Side-chain edits in a minibinder against a bacterial helix-turn-helix transcriptional regulator

The target, a bacterial helix-turn-helix transcriptional regulator: MPSPDPVLSKFGIHVRNLRETQDLTQEQLAERAKLDITYISGIERGLRNPSLLSLLRLAKALGVSLKQLTEGVEL

The starting binder, 92 residues long: MRSKEELIKRARRRVRAFANTAKLSPNPELMRLAIENMRSFIREMIEAGLLEDFLRAIEEQKRKHKDPFVRKQLNELEKAAYEVLREYRASQ

Here is the predicted structure of the unmutated complex.
């Protein structure tokens, strides 16, 4: 089995940092984003490749632009 | 159960995450938003008598991070803490 994609891992770390900076639990972020809590957990661990719609929901829930959410993440 | 100890844990987690965000995404506008979102929590810490613990969390991160942008953002967060203290005292 291949290792988690480095891009997804870096993105997941960034999502976690943004969430924790706002003192949100994964459950609270999931509720705000209208996403499943296990999906949030998987994203933060770099185990899921979020859809475009999920990215937009995350950005809105975290109060950031999509650019800010994906900043520093490159192929 | 324990509100001060939990507040201190939350402060350390939030300040660490703030510093890590600044490192991964050195975006001044994002960091200003993050500081603004922190102000109500800083007031909560002050009301609990825990400003010193919040400042200690900042100092811990300044010791970990040598990046000038990250250190600048930590200094801005510290300034915000003193601004909130001043506002709190004015409201007494």
């Amino acid at each position: 089995m291949p290792s988690p994609d480095p891009v997804l891992s870096k993105f997941g770390i960034h999502v976690r940092n943004l969430r924790e900076t706002q003192d949100l639990t994964q459950e609270q972020l999931a509720e705000r984003a209208k996403l499943d809590i296990t999906y949030i957990s998987g994203i933060e661990r770099g185990l899921r490749n979020p859809s475009l719609l999920s990215l937009l929901r995350l950005a809105k829930a975290l109060g950031v632009s999509l650019k800010q959410l994906t900043e520093g993440v490159e192929l | 159960m324990r509100s001060k100890e939990e507040l201190i844990k939350r402060a350390r987690r939030r300040v660490r995450a703030f510093a890590n965000t600044a490192k991964l995404s050195p975006n001044p506008e994002l960091m200003r938003l993050a500081i603004e979102n922190m102000r109500s929590f800083i007031r909560e810490m002050i009301e609990a008598g825990l400003l010193e613990d919040f400042l200690r969390a900042i100092e811990e991160q300044k010791r970990k991070h040598k990046d000038p942008f990250v250190r600048k953002q930590l200094n801005e967060l510290e300034k915000a803490a003193y601004e909130v203290l001043r506002e709190y005292r004015a409201s007494q």

The site runs along the target helix bearing Ile13, Asn17, Leu18, Glu20, Thr21 and Gln22, and takes in Gln68 on another helix and the loop residues Asp23 and Glu71. The binder meets it mainly with helix 1, helped by the following loop and helix 2. All structures here are computed, so read every outcome as a prediction rather than a measurement. Each mutant is made from, and compared with, the running best, initially the starting binder.

Mutant p.Arg10Lys is predicted to bind worse. Binder Arg10, on helix 1, forms a salt bridge with target Asp23, and with lysine there the complex cannot be modeled reliably. Since the charge is kept, arginine's reach or forked guanidinium group may matter.

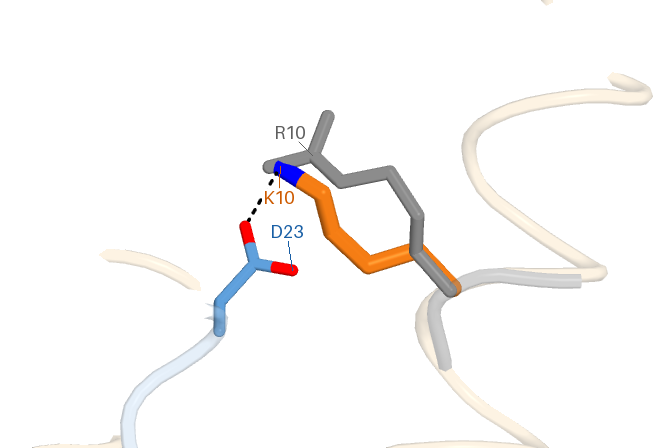
The p.Arg10Lys edit near target Asp23, with the old side chain gray, the new one orange and target residues blue. Only one of the repeated predictions is pictured each time, with dashes for its possible hydrogen bonds; the description keeps to bonds found in a majority of the models.

For p.Arg10Phe + p.Leu30His, predicted affinity is much lower. Phenylalanine cannot pair with target Asp23, and polar histidine replaces a helix 2 leucine that rests against target Leu18 and Gln68. No dependable binding mode emerges, and either edit could be responsible.

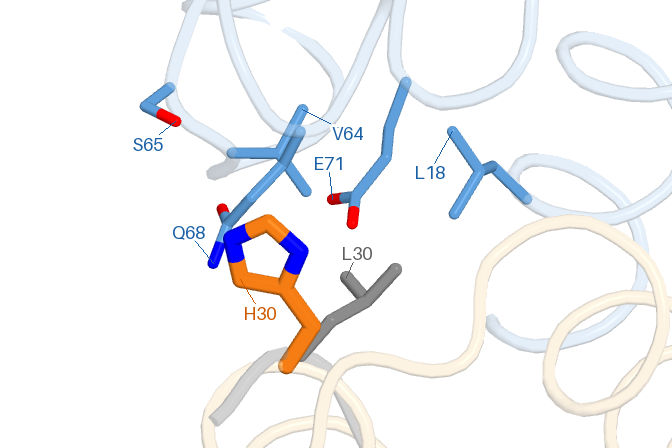
The p.Leu30His edit, overlaid on the earlier pose, with target Leu18, Val64, Gln68 and Glu71.

The pair p.Arg14Gln + p.Asn20Val is computed to be strongly unfavorable. On helix 1, binder Arg14 hydrogen-bonds to the backbone of target Thr21 and lies along target Gln22 and Asp23, while binder Asn20 only grazes target Asn17. Shortening the arginine is a plausible cause, but the edits are not separated and the mutant's placement is uncertain.

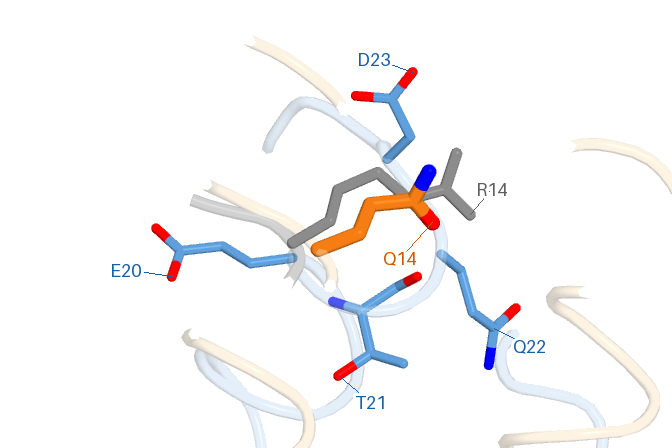
The p.Arg14Gln edit beside target Glu20, Thr21, Gln22 and Asp23.

Mutant p.Ala17Tyr + p.Ser25His is a far poorer predicted binder. Binder Ala17, on helix 1, sits against target Asn17, Glu20 and Thr21, its backbone hydrogen-bonded to that threonine. Binder Ser25, in the loop, skims target His14, Gln68 and Glu71. Either ring might crowd the interface, though there is no trustworthy pose to check.

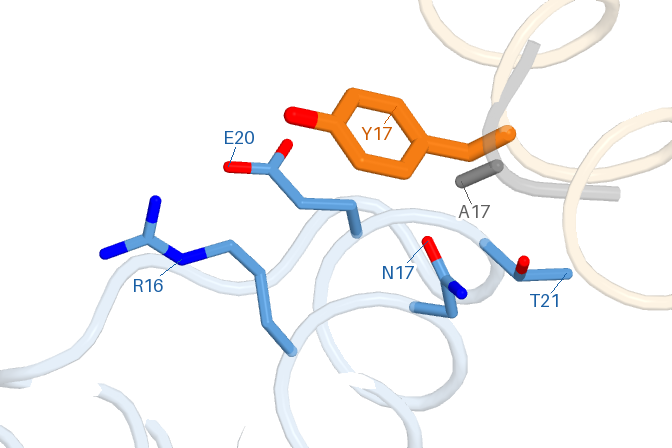
The p.Ala17Tyr edit with target Arg16, Asn17, Glu20 and Thr21.

With p.Arg10Met, the design is predicted to bind much worse. Methionine is long and flexible but has no charge to offer target Asp23, which may be why the binder finds no clear docking position.

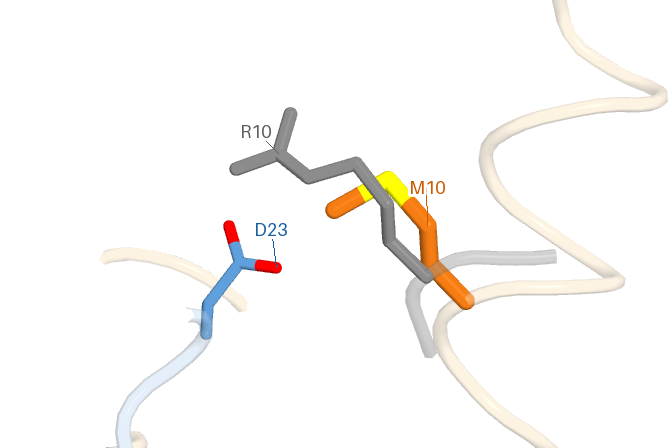
The p.Arg10Met edit near target Asp23.

Mutant p.Arg10Ala + p.Ser25Asp is inferior by the score. The salt bridge to target Asp23 disappears, and the alanine makes no lasting contact. The binder takes a different pose, in which its Asp25 contacts and hydrogen-bonds to target Tyr39, so this new bond is no addition to the original interface.

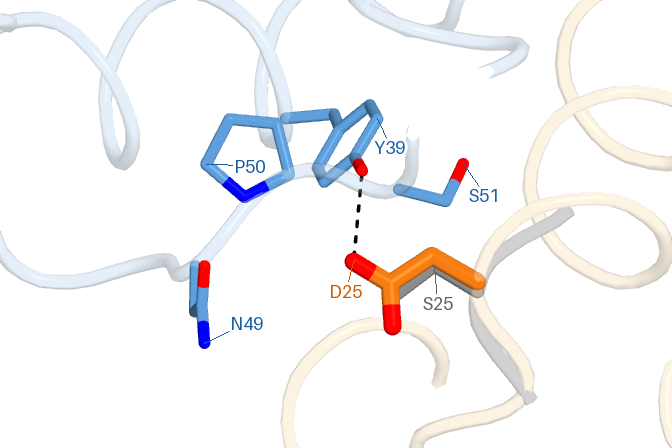
The p.Ser25Asp edit, with the old binder overlaid on the new pose, near target Tyr39, Asn49, Pro50 and Ser51.

Predicted affinity is lower for p.Arg13His. Binder Arg13, on helix 1, leans on target Glu20 and forms another salt bridge with target Asp23. Histidine is shorter and mostly neutral, so it probably suits this acidic patch less well, although its own contacts are unresolved.

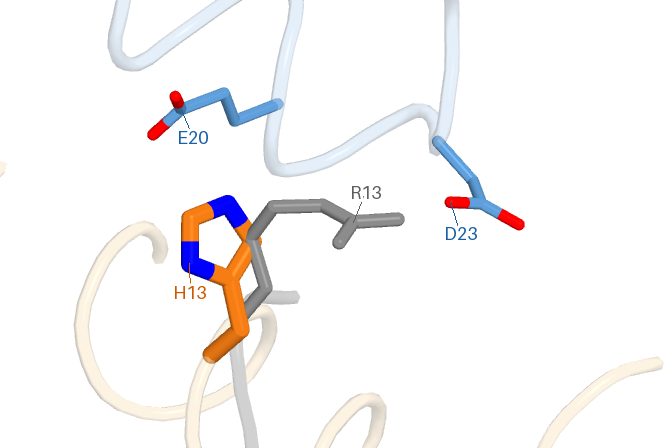
The p.Arg13His edit with target Glu20 and Asp23.

The edit p.Asn20Lys is computed to be unfavorable. The original asparagine makes only glancing contact with target Asn17, and the lysine mutant cannot be placed with confidence. The contacts do not explain this loss.

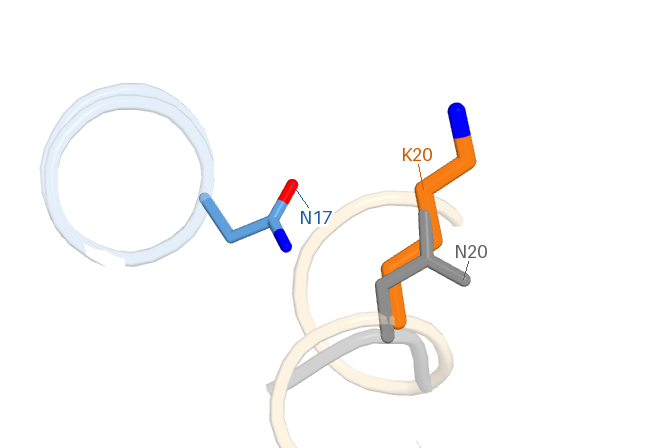
The p.Asn20Lys edit beside target Asn17.

Mutant p.Thr21Trp + p.Ser25His is far inferior by the score. The binder's own Thr21, on helix 1, lightly touches target His14, Asn17, Leu18 and Thr21. Tryptophan may be too large for that space, but the pose is unsettled and the loop histidine could share the blame.

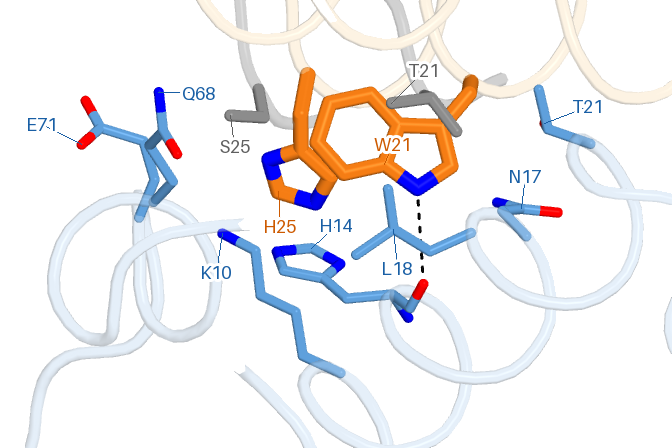
The p.Thr21Trp and p.Ser25His edits with target His14, Asn17, Leu18, Thr21, Gln68 and Glu71.

The edit p.Arg10Leu gives a much poorer predicted binder. Leucine cannot form the salt bridge to target Asp23, and no convincing complex results. As with methionine, hydrophobic bulk appears to be no substitute for the ion pair.

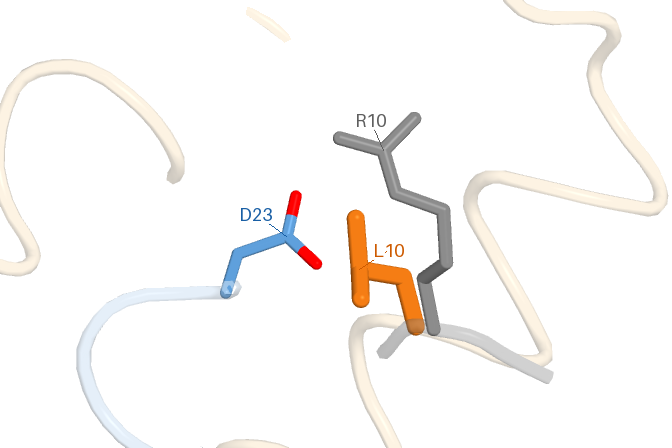
The p.Arg10Leu edit near target Asp23.

Mutant p.Thr21Ser is predicted to bind worse. Serine still brushes target His14, Asn17 and Leu18 but no longer reaches target Thr21, which also loses its hydrogen bond to the backbone of binder Ala17. Binder Ser25 gains a bond to the backbone of target Glu71. The missing methyl group may have helped seat helix 1.

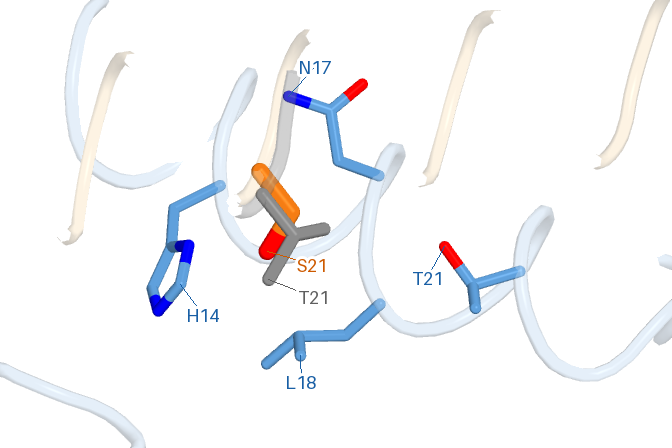
The p.Thr21Ser edit facing target His14, Asn17, Leu18 and Thr21.

With p.Leu24Lys, predicted affinity is far lower. Binder Leu24, on helix 1, makes a hydrophobic contact with target Ile13. A charged group is probably costly to bury there, though the mutant's geometry is too uncertain to show it.

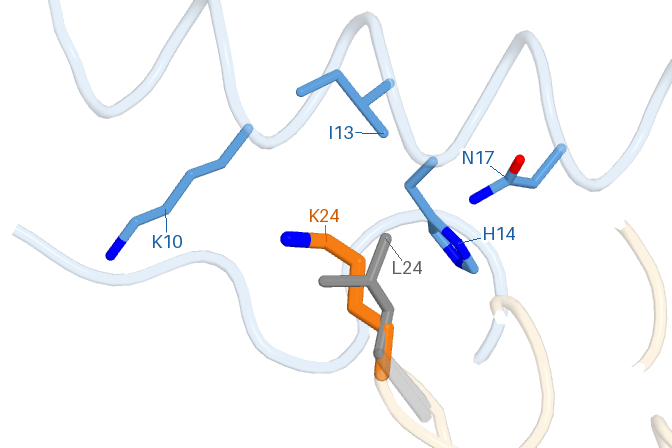
The p.Leu24Lys edit with target Lys10, Ile13, His14 and Asn17.

The edit p.Ala17Ser is computed to be highly unfavorable. It adds just a hydroxyl where the alanine meets target Asn17, Glu20 and Thr21, yet the binder no longer docks in a well-defined way. The contacts leave the reason open.

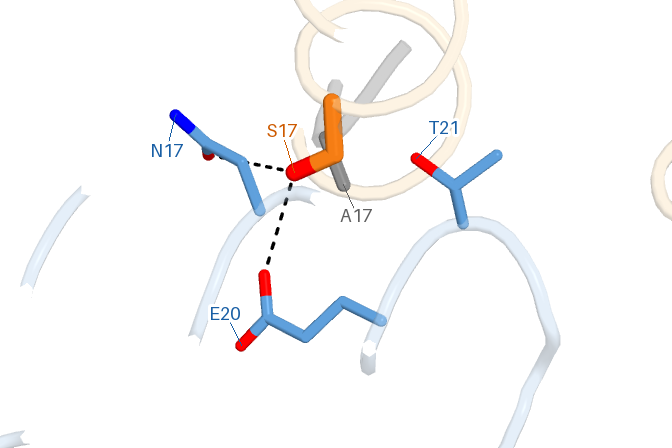
The p.Ala17Ser edit against target Asn17, Glu20 and Thr21.

Mutant p.Ala34Leu is predicted to bind far better and replaces the starting binder as the running best. Binder Ala34, on helix 2, hardly reaches target Thr21, whereas leucine nestles against both target Leu18 and Thr21. The larger nonpolar side chain likely fills a gap and gives helix 2 a firmer hold.

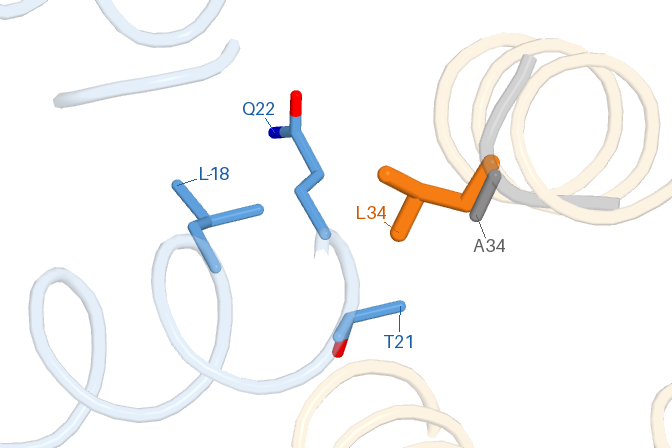
The p.Ala34Leu edit with target Leu18, Thr21 and Gln22.

With binder Leu34 carried forward, p.Leu24Lys + p.Asn27Leu has much lower predicted affinity. In the running best, binder Leu24 covers target Lys10, Ile13 and His14, while lysine merely grazes target Lys10. In the binder's loop, Leu27 still touches target Glu71 but lacks asparagine's hydrogen bond to it. Binder Arg13 also comes off target Glu20. The lysine is suspect given its earlier result, but both edits may contribute.

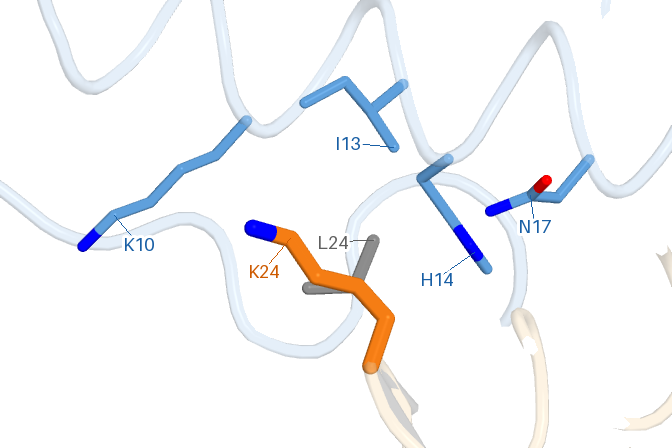
The p.Leu24Lys edit beside target Lys10, Ile13, His14 and Asn17.

The edit p.Asn37Ser is computed to be about neutral and is not kept. At this helix 2 position both side chains only skim target Gln22, so there seems little to gain or lose.

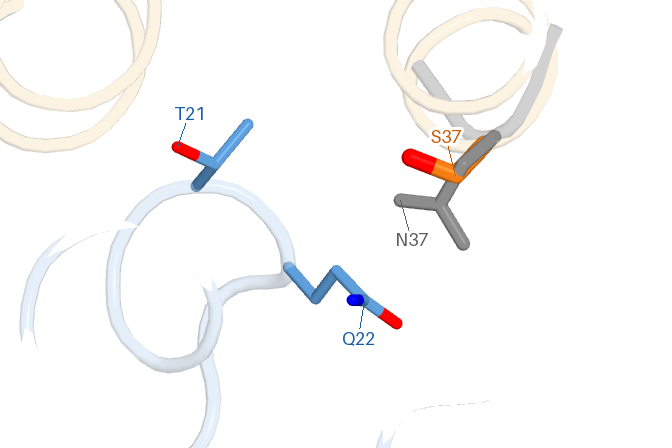
The p.Asn37Ser edit near target Thr21 and Gln22.

Tried again on the Leu34 binder, p.Ala17Ser leaves predicted affinity essentially unchanged, and alanine stays. Serine preserves the contacts with target Asn17, Glu20 and Thr21, including the backbone hydrogen bond, and adds a bond to target Glu20. That bond may only repay the cost of taking the hydroxyl out of water. The contrast with the earlier attempt suggests that a better anchored binder can absorb an edit that unsettles the original.

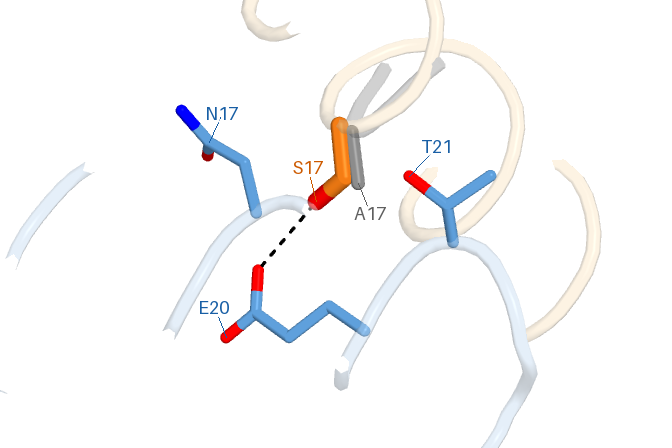
The p.Ala17Ser edit with target Asn17, Glu20 and Thr21.

Mutant p.Lys9Arg + p.Lys23Leu is roughly level by the score and is not carried forward. Neither helix 1 position engages the target consistently before or after, which fits the lack of effect.

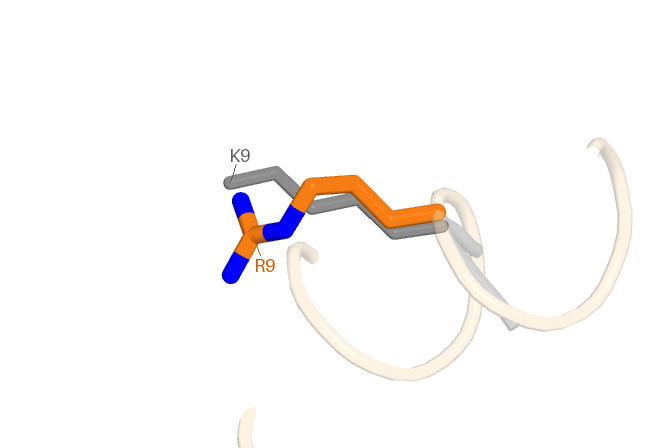
The p.Lys9Arg edit, with no target residue near enough to draw.

Mutant p.Ser25Ala + p.Met38Phe is a better predicted binder, and both edits are kept. Binder Ala25 settles against target Glu71, where serine only brushed target His14 and Glu71. On helix 2, binder Phe38 presses on target Thr21, which methionine scarcely reached, and binder Asn37 now rests against target Gln22. Closer packing probably explains the gain, but neither edit can be credited alone.

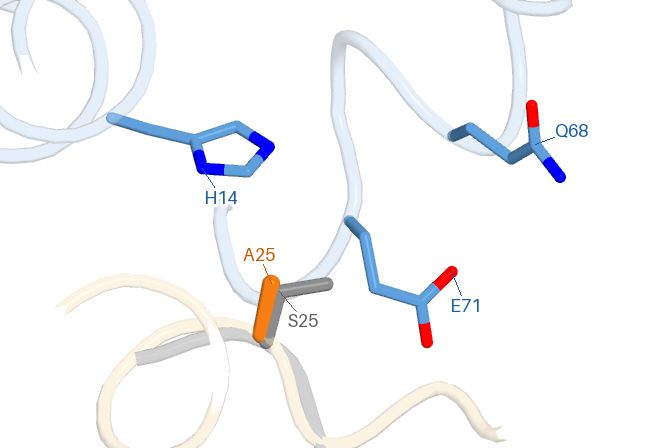
The p.Ser25Ala edit with target His14, Gln68 and Glu71.

The best design overall is p.Ser25Ala + p.Ala34Leu + p.Met38Phe, which has a confidently modeled interface and is predicted to bind far better than the start: MRSKEELIKRARRRVRAFANTAKLAPNPELMRLLIENFRSFIREMIEAGLLEDFLRAIEEQKRKHKDPFVRKQLNELEKAAYEVLREYRASQ

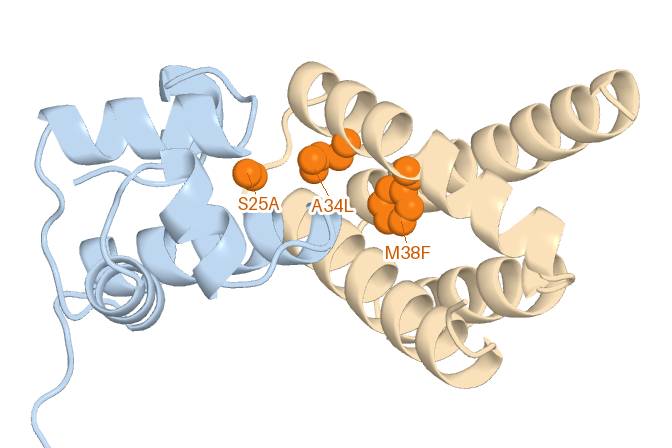
The whole final complex, target pale blue and binder pale orange, with side chains that differ from the start as orange spheres.

On binder helix 1, the predictions favor arginines facing target Glu20 through Asp23. Binder Arg10 supplies the salt bridge to target Asp23, and even lysine falls short. Binder Arg13 lies against target Glu20, although its starting salt bridge is absent from the final model, and binder Arg14 bonds to the backbone of target Thr21. That threonine also hydrogen-bonds to the backbones of binder Ala17 and Phe18. The models favor a small residue at binder position 17, threonine over serine at 21, and leucine at 24 against target Lys10, Ile13 and His14.

On helix 2, they favor sizeable hydrophobic side chains around target Leu18 and Thr21: binder Leu30, Phe38 and above all Leu34, the one gain traced to a single edit. In the loop, binder Ala25 and Asn27 meet target Glu71 through packing and a hydrogen bond. The predictions argue against replacing the interface arginines, against lysine at binder position 20 or 24 and, on the weaker evidence of paired edits, against bulky rings at 17, 21 or 25.